Target: the control of competence regulator ComK (YlbF/YmcA) from Pelosinus.

Target sequence: MRFLHKYIEDPFVSNLVNELDGFIDDRRNRAFRQYHKTEEYQKMAAEIEKLREQLSSLDEKLLEQYETVVFQEQNYTSTHEYLQGVLDGIVLRNVFYSLHLNEPAK

Starting nanobody, numbered sequentially along the chain: QVQLVESGGGLVQSGDSLRLSCTASGRLSRYDLVGWYRQAPGKRRELVADILLNGFADYADSVKGRFTISRDNTKDTVYLQMNSLKPEDTAVYYCNAVQFRRFRQYWGKGTQVTVSS

This is the structural model for those sequences.
């Protein structure tokens, strides 16, 4: 969250992001508990491990710096994508109700 | 890199209890999910129990009510309390730790649990 606070100067927005951070983390971790059990996740994890071993032999410190920045970017991006997904879901639900209300009675 | 070391396995009789421990060589709090899997001879490795960093645990149906998972991040250790053991619980038990978004996971070498009738 420190990175995000750097770019958000409105106290109201900053406070809202902090209150949602714990909730968003919990929701994402529950989803990842299911996803990590999939063959797709496990195949990706195995490939990442293989490549990391090769890169680690070249420069472990640089690799760790790269991974830290990438993780911060992923967390920032996934938080915004989650919120946009919630907003899109609300819009789609309202469109569905508008179409349903215009259909003949059964 | 983290090393996971299991302990507490052994040979017991049906109805007995065992407590497995898994100690991490680094900070366990860096992992989103830790848990226990088991593999009996000729069978696929299966989830026994896992626990999220926030303490939410999940269990396989076959062990629910008999097994309890817990984590102590101050000791970098995850525990599996196994009560009312049955011969079908016989397996090698593996500790697992996962960082979801990094696609990283680590496994212990396993500890044998054998339950005789």
């Amino acid at each position: 969250m420190r990175f995000l606070h750097k770019y958000i100067e409105d106290p109201f927005v900053s406070n809202l992001v902090n209150e949602l951070d714990g909730f968003i983390d919990d929701r994402r971790n529950r989803a990842f508990r299911q996803y990590h059990k999939t063959e797709e996740y496990q195949k990706m994890a195995a490939e990442i491990e293989k490549l990391r071993e090769q890169l680690s032999s070249l420069d472990e410190k640089l690799l760790e710096q790269y991974e830290t920045v990438v993780f911060q970017e992923q967390n920032y991006t996934s938080t915004h994508e989650y919120l946009q997904g919630v907003l899109d879901g609300i819009v789609l639900r309202n469109v569905f109700y508008s179409l349903h209300l215009n259909e003949p009675a059964k | 890199q983290v090393q996971l070391v299991e302990s507490g396995g052994g040979l017991v009789q049906s109805g007995d209890s065992l407590r497995l421990s898994c100690t991490a060589s680094g900070r366990l709090s860096r992992y989103d999910l830790v848990g226990w899997y088991r593999q009996a001879p000729g069978k696929r490795r299966e989830l026994v129990a896992d626990i999220l960093l926030n303490g939410f645990a999940d269990y396989a149906d076959s062990v629910k009510g008999r097994f309890t998972i817990s984590r102590d991040n101050t000791k970098d250790t995850v525990y599996l309390q196994m009560n009312s053991l049955k011969p079908e619980d016989t397996a090698v038990y593996y500790c697992n730790a996962v960082q979801f978004r990094r696609f990283r996971q680590y496994w212990g070498k396993g500890t044998q649990v054998t339950v005789s009738s």

All structures and binding outcomes here are computed predictions, not measurements.

## Design 1

D32N+F103L changes binder Asp32, which grazes target Asn29, and Phe103, which rests against target Tyr35, Tyr41, Met44, Ala45 and Ile48. If these changes are introduced, binding is predicted to weaken, so the starting sequence stays. No reliable bound structure emerges. Leucine may cover this hydrophobic patch less fully than a ring, though either change could be responsible.

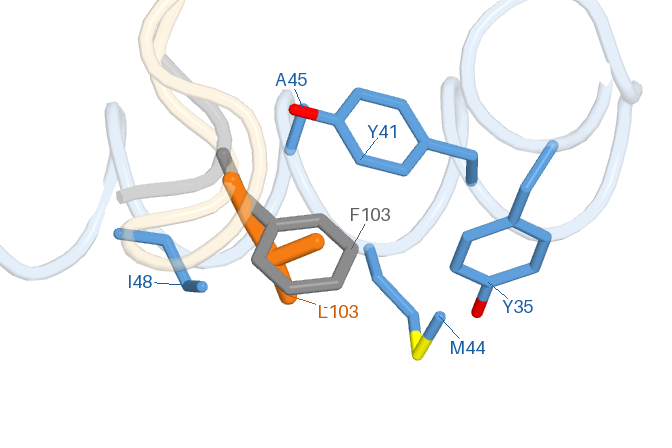
F103L, with the old side chain gray, the new one orange, and target Tyr35, Tyr41, Met44, Ala45 and Ile48 blue. Here and below, any dashes link polar atoms that lie close in one sampled model; the text goes by what most predictions agree on, which may be fewer bonds.

## Design 2

In CDR2, Leu52 lies against target Arg33, while Asp58 brushes target Arg33 and Lys37. L52Y+D58T is expected to weaken binding and is dropped. The binder's placement is uncertain. Tyrosine may be too bulky here, and threonine removes a negative charge near basic target residues.

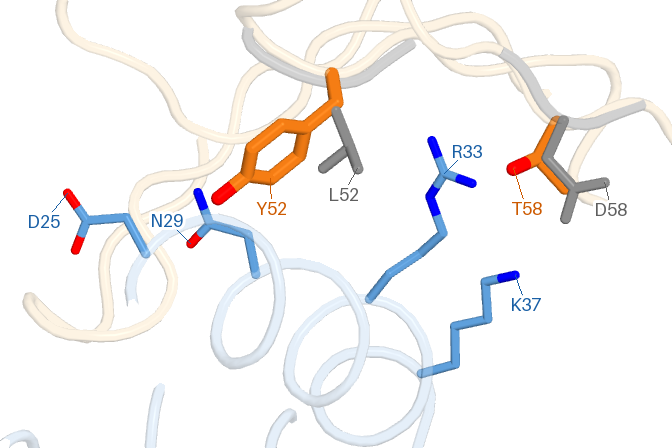
L52Y+D58T overlaid on the earlier pose, with target Asp25, Asn29, Arg33 and Lys37.

## Design 3

D32L+D50N+F56I+V98L replaces binder Asp32, near target Asn29, and Asp50, salt-bridged to target Arg33. Binder Phe56 touches target Arg30 and has a backbone hydrogen bond with Arg33, while binder Val98 meets target His36. Predicted binding afterwards: reduced, tentatively. The set is discarded, with no dependable complex to inspect. Neutralizing Asp50 is one plausible cost.

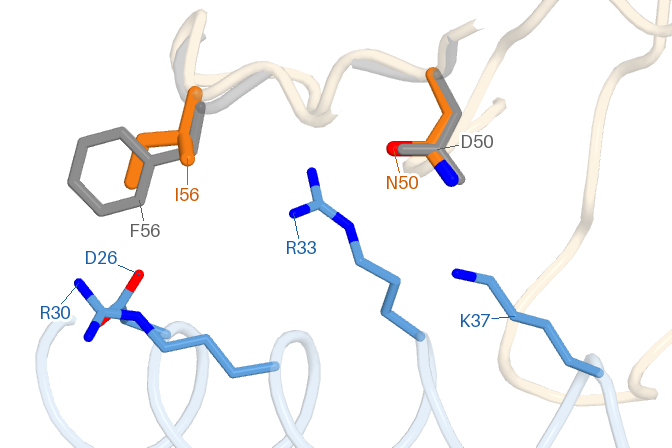
F56I and D50N overlaid on the earlier pose, with target Asp26, Arg30, Arg33 and Lys37.

## Design 4

Binder Leu33 and Asp58 skim target Arg33, binder Asp50 pairs with it, and binder Val98 touches target His36. Once L33T+D50Y+D58Y+V98I is in the sequence, computed affinity is lower, and the changes are left behind. The new contacts are unresolved, but swapping both aspartates for tyrosines probably deprives target Arg33 of its countercharge.

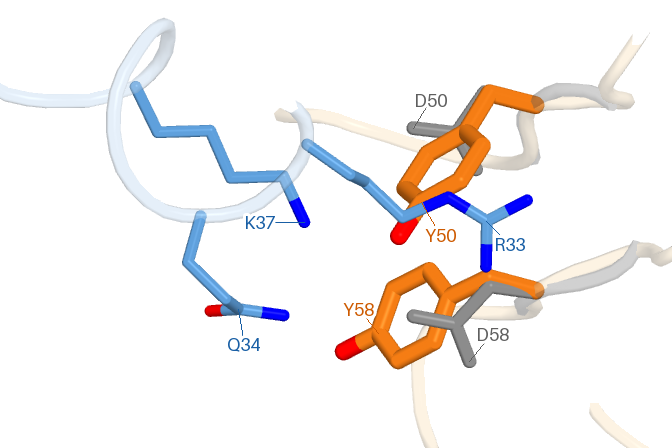
D50Y and D58Y overlaid on the earlier pose, with target Arg33, Gln34 and Lys37.

## Design 5

L52M+R102F alters binder Leu52, against target Arg33, and binder Arg102, against target Phe71. In silico, affinity declines relative to the best design so far, which stands. Phenylalanine seems a reasonable partner for an aromatic ring, but without a trustworthy structure the decline is unexplained.

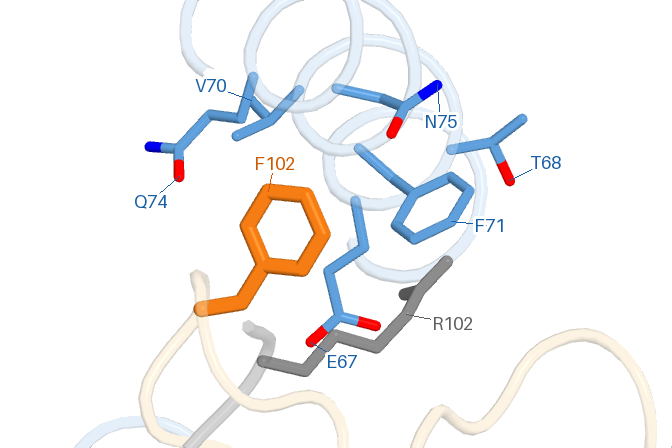
R102F with target Glu67, Thr68, Val70, Phe71, Gln74 and Asn75.

## Design 6

In CDR3, Arg101 leans on target Phe32 and Phe71, and Phe103 covers the patch around target Met44. With R101P+F103P in place, modelled binding is weaker than for the best design so far, and neither change is kept. No clear binding mode appears. Prolines shorten both side chains and constrain the backbone, which may distort the loop.

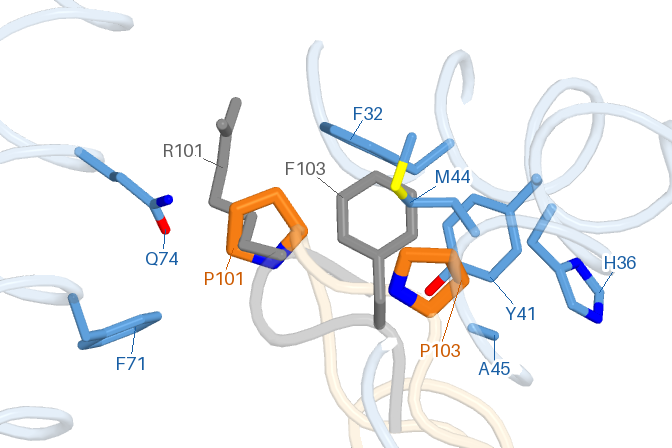
R101P+F103P overlaid on the earlier pose, with target Phe32, Tyr41, Met44 and Phe71.

## Design 7

D50Y+D58E+V98Y+F103G changes the binder's aspartates near target Arg33, its valine on target His36 and its ring beside target Met44. If this set is introduced, binding is predicted to weaken, so it is dropped. The complex is poorly defined. Losing both a salt bridge and a large hydrophobic side chain could account for the result.

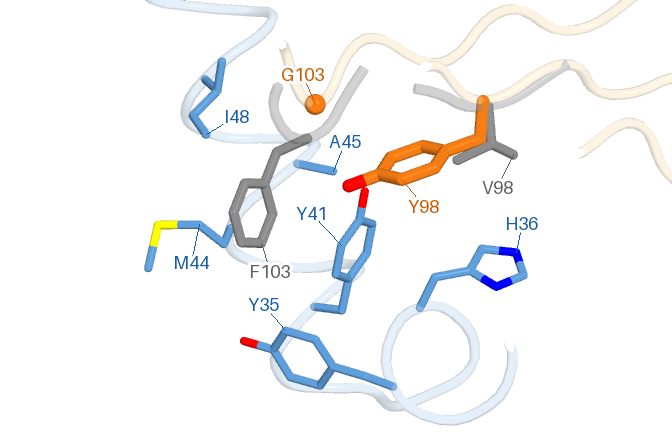
F103G and V98Y overlaid on the earlier pose, with target Tyr35, His36, Tyr41 and Met44.

## Design 8

Binder Phe100 nestles among target Asn29, Phe32, Arg33 and His36, and both it and Gln99 make backbone hydrogen bonds with target Tyr41. Binder Leu33 grazes target Arg33, the partner of binder Asp50. L33D+D50T+Q99W+F100L is expected to weaken binding and is not retained. No credible pose results, and the lost ring and salt bridge are both suspects.

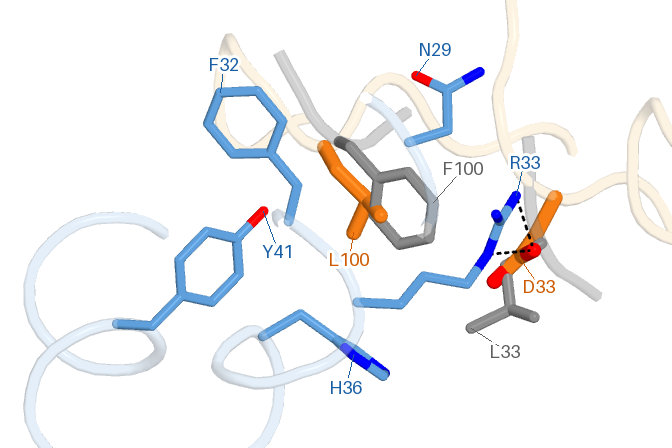
F100L and L33D with target Asn29, Phe32, Arg33, His36 and Tyr41.

## Design 9

Binder Asp58 lightly contacts target Arg33 and Lys37. Binder Arg101 touches target Phe32 and Phe71, close to the like-charged target Arg28. Predicted binding after D58E+R101P: reduced, tentatively. The starting sequence remains the best design so far. The structure is uncertain, but since glutamate preserves the charge, proline seems the likelier cause.

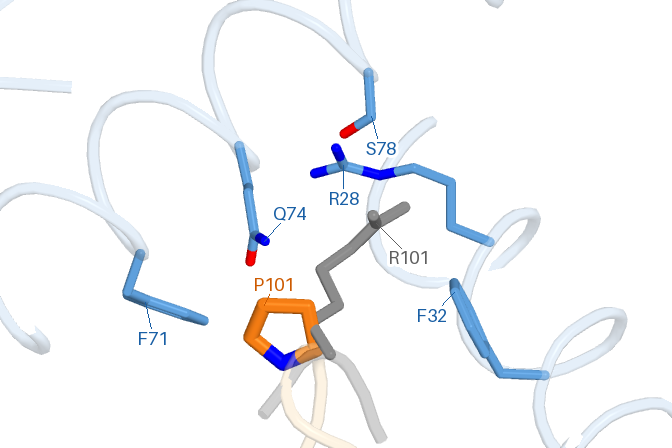
R101P overlaid on the earlier pose, with target Arg28, Phe32, Phe71, Gln74 and Ser78.

## Design 10

Binder Asn54 hydrogen-bonds to target Asp26, and binder Arg102 rests on target Phe71. Once N54R+R102L is in the sequence, predicted affinity is higher, and both changes carry forward.

Arg54 forms a salt bridge with target Asp21 and lies against Gly22 and Asp25, though it also approaches the positive target Arg2. Leu102 contacts target Val70, Phe71 and Gln74. Elsewhere, binder Arg30 gains a hydrogen bond to target Thr68, and binder Leu52 and Phe56 settle against target Asp26. A positive charge plausibly suits the acidic stretch, and leucine the largely nonpolar one, but their contributions cannot be separated.

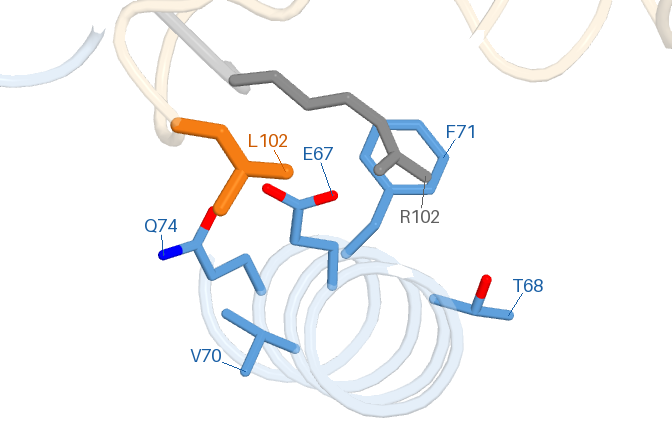
R102L with target Glu67, Thr68, Val70, Phe71 and Gln74.

## Design 11

F100S+L102M replaces the binder's ring beside target Phe32 and His36, and its leucine on target Val70, Phe71 and Gln74. In silico, affinity declines sharply relative to the best design so far, and the pair is discarded. The binder cannot be placed reliably. Small, polar serine probably leaves the space occupied by Phe100 unfilled.

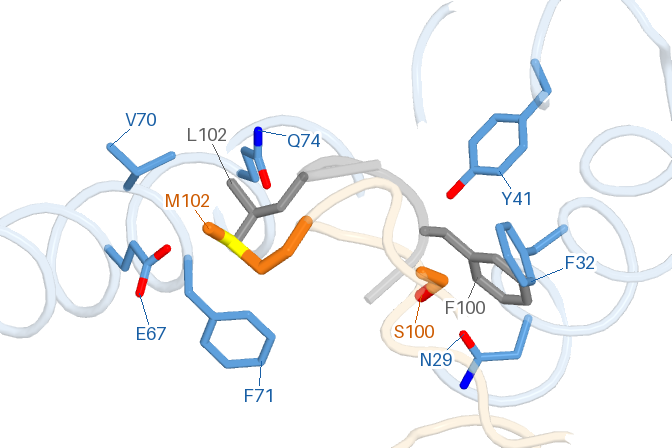
F100S+L102M with target Asn29, Phe32, Tyr41, Val70 and Phe71.

## Design 12

Binder Asp58 by now forms a salt bridge with target Arg33, while binder Phe103 still covers the target's Met44 patch. With D58N+F103Y in place, modelled binding is stronger than for the best design so far, and both are adopted.

Tyr103 preserves the ring's packing and adds a hydrogen bond to target Tyr35. Asn58 only grazes target Arg33, and binder Arg30 loses its bond to target Thr68. The added hydroxyl may outweigh these losses, although it is not tested alone.

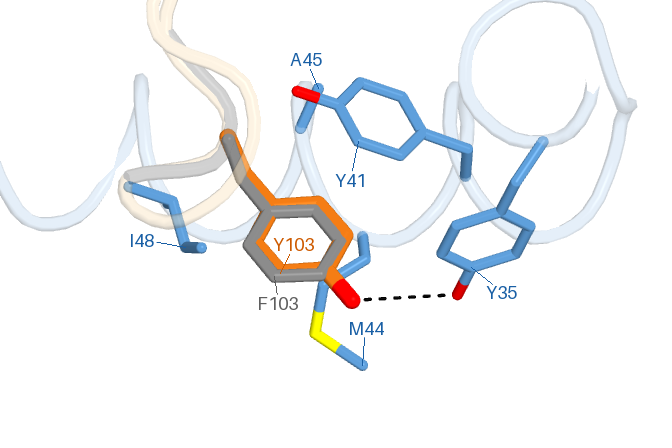
F103Y with target Tyr35, Tyr41, Met44, Ala45 and Ile48.

## Design 13

Binder Arg30 skims target Thr68 and Phe71, and binder Ile51 and Asn58 just reach target Arg33. Binder Phe56 lies on target Gly22 and Asp26, with a backbone hydrogen bond to Arg33. If R30M+I51V+F56S+N58E is introduced, binding is predicted to improve, and the whole set carries forward.

Met30 packs against target Thr68 and Phe71, while Val51 stays peripheral. Ser56 keeps the backbone bond and adds side-chain and backbone hydrogen bonds with target Asp26. Glu58 restores the salt bridge to target Arg33. Better polar pairing in CDR2 and added nonpolar contact in CDR1 may both contribute.

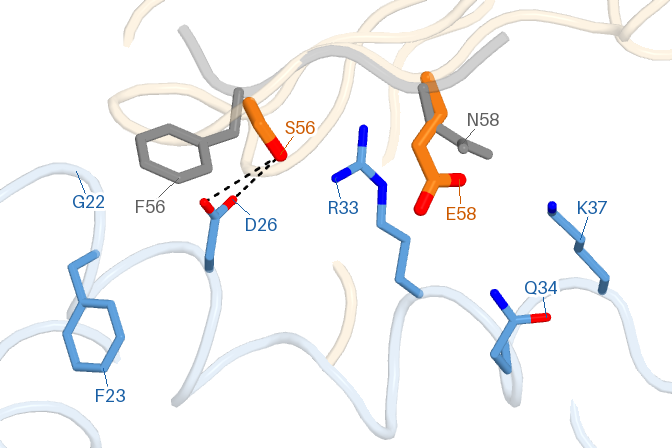
F56S and N58E with target Gly22, Asp26, Arg33 and Lys37.

## Design 14

Binder Val51 has little contact with target Arg33, and binder Leu102 sits on target Val70, Phe71 and Gln74. V51Q+L102M is expected to leave binding about as it is, so the best design so far stays.

Gln51 remains marginal, Met102 trades target Gln74 for Glu67, and binder Ser56 gains a hydrogen bond to target Arg33. Methionine appears to substitute adequately for leucine, which points to F100S as the main cost in design 11.

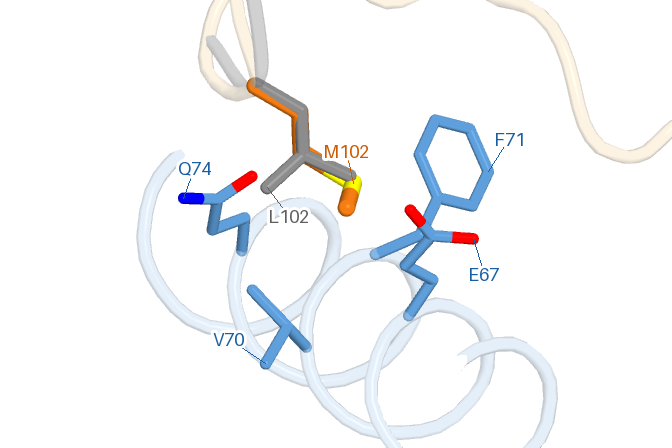
L102M with target Glu67, Val70, Phe71 and Gln74.

## Design 15

Binder Asp32 now rests against target Phe71, and binder Ala57 brushes target Arg33. Predicted binding after D32P+A57Y: greatly reduced, tentatively. Neither change is kept.

Pro32 contacts target Asn29 instead, and Tyr57 stays peripheral. Binder Met30 loses target Thr68, Asp50 loses its backbone bond with target Arg33, and Leu52 exchanges target Asp26 for target Arg30. Other contacts form, including binder Leu33 with target Arg33. Proline may reshape CDR1 and shift how the binder sits.

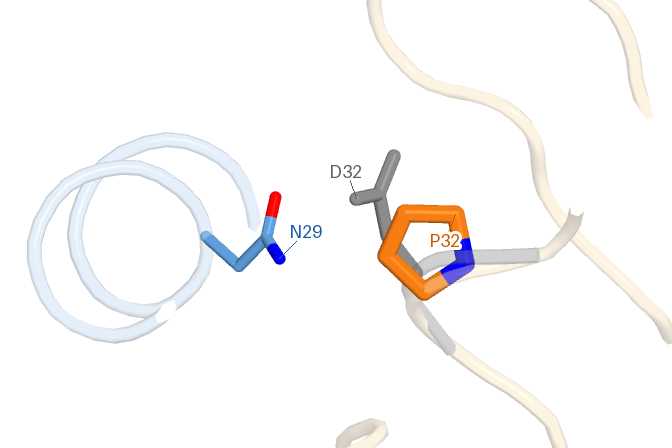
D32P with target Asn29, the old binder overlaid on the new pose.

## Design 16

Binder Gln99 touches target Phe71 and has a backbone bond with Tyr41. Binder Arg101 now hydrogen-bonds to target Asn29 and the Arg28 backbone, and lies along Phe32, Gln74 and Ser78. Once Q99F+R101S is in the sequence, computed affinity is far lower, and the pair is dropped. No dependable structure results. Serine is probably too short to replace arginine's contacts, though Phe99 may also interfere.

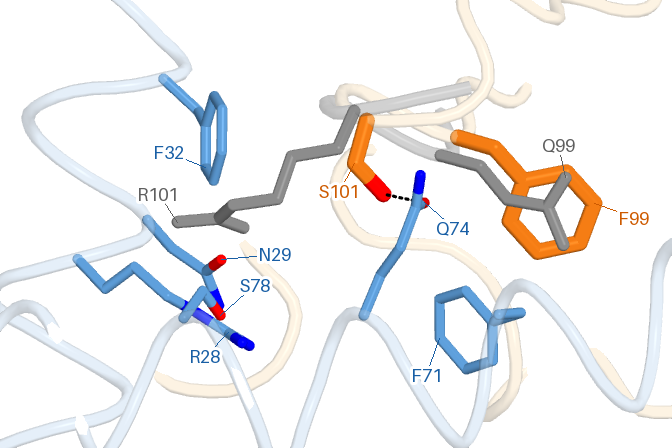
Q99F+R101S with target Arg28, Asn29, Phe32, Phe71, Gln74 and Ser78.

## Design 17

R101L+R104W replaces binder Arg101, hydrogen-bonded to target Arg28 and Asn29, and binder Arg104, salt-bridged to target Glu67 beside target Arg52. In silico, affinity falls steeply relative to the best design so far, so both arginines stay.

Leu101 packs among target Arg28, Phe32, Phe71, Gln74 and Asn75 without the hydrogen bonds. Trp104 hydrogen-bonds to target Glu67 but cannot pair charges. Binder Met30 and Asp32 lose their packing, although Glu58 gains a salt bridge to target Lys37. The arginines' polar contacts apparently matter more than relief from nearby positive charges.

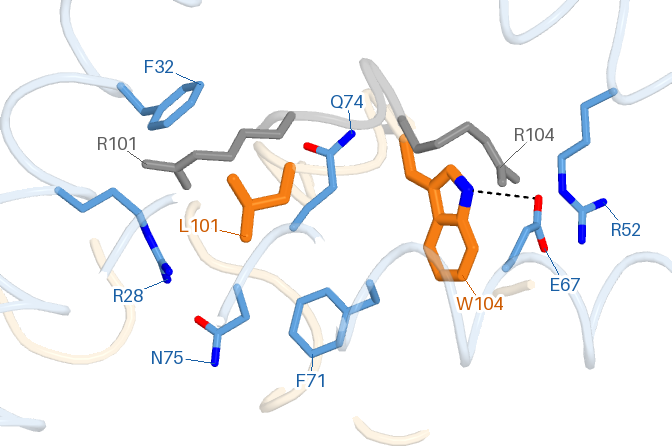
R101L+R104W with target Arg28, Phe32, Arg52, Glu67 and Phe71.

## Design 18

Binder Asp50 pairs with target Arg33, and binder Phe100 fits among target Asn29, Phe32, Arg33 and His36. With D50N+F100H in place, modelled binding is much weaker than for the best design so far, and both are discarded. The new contacts are uncertain. Shapes are roughly preserved, suggesting that lost charge, lost hydrophobicity or both are responsible.

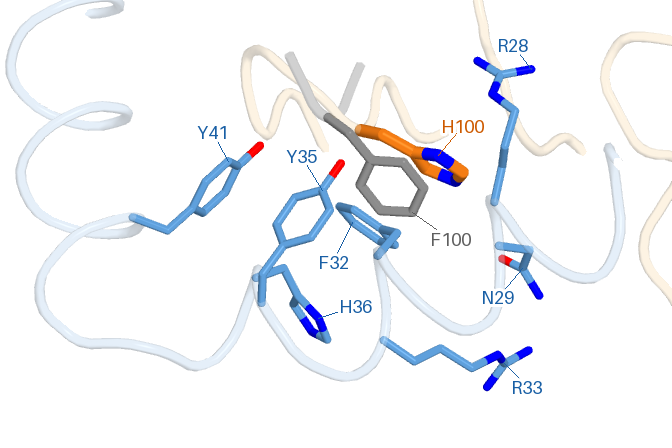
F100H with target Asn29, Phe32, Arg33, His36 and Tyr41.

## Design 19

Binder Asp32 touches target Phe71, and binder Glu58 forms a salt bridge with target Arg33. If D32L+E58Q is introduced, binding is predicted to weaken greatly, so neither is retained. No convincing complex emerges. Glutamine cannot keep the salt bridge, but neutral Asn58 is tolerated in design 12, so replacing Asp32 may be the larger cost.

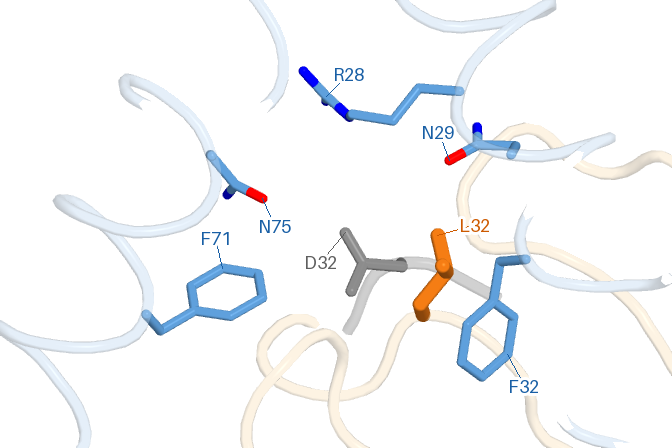
D32L with target Arg28, Asn29, Phe32, Phe71 and Asn75.

## Overall best design

Design 13 is the best overall: QVQLVESGGGLVQSGDSLRLSCTASGRLSMYDLVGWYRQAPGKRRELVADVLLRGSAEYADSVKGRFTISRDNTKDTVYLQMNSLKPEDTAVYYCNAVQFRLYRQYWGKGTQVTVSS

It carries R30M+I51V+N54R+F56S+D58E+R102L+F103Y. Its predicted binding is far better than the starting nanobody's, and its interface is modelled with confidence.

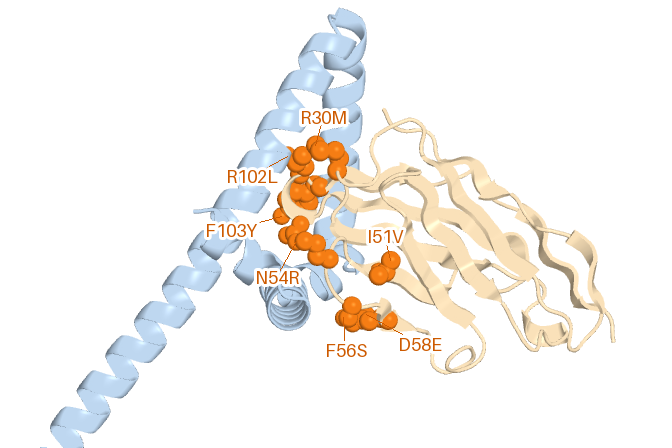
The final complex, with the target pale blue, the binder pale orange and side chains that differ from the start as orange spheres.

## What this target wants

The predictions favor a CDR3 that covers the target's nonpolar helical surfaces. That means phenylalanine at binder position 100 against target Phe32 and His36, leucine or methionine at 102 against target Val70 and Phe71, and an aromatic ring at 103 against target Tyr35, Tyr41, Met44, Ala45 and Ile48. Binder Tyr103 keeps this packing in the final model, but not its earlier hydrogen bond. Binder Arg101 and Arg104 supply polar links to target Asn29 and Glu67, respectively.

In CDR2, the predictions favor complementary charge and hydrogen bonding: Asp50 and Glu58 for target Arg33, Arg54 for target Asp21, and Ser56 for target Asp26, with binder Leu52 packing alongside. In CDR1, they favor Met30 and Asp32 beside target Phe71.

They argue against replacing binder Asp32, Asp50, Phe100 or Arg101, removing the ring at 103, or putting proline at 32, 101 or 103. Every design combines changes, so these preferences for individual positions remain inferences.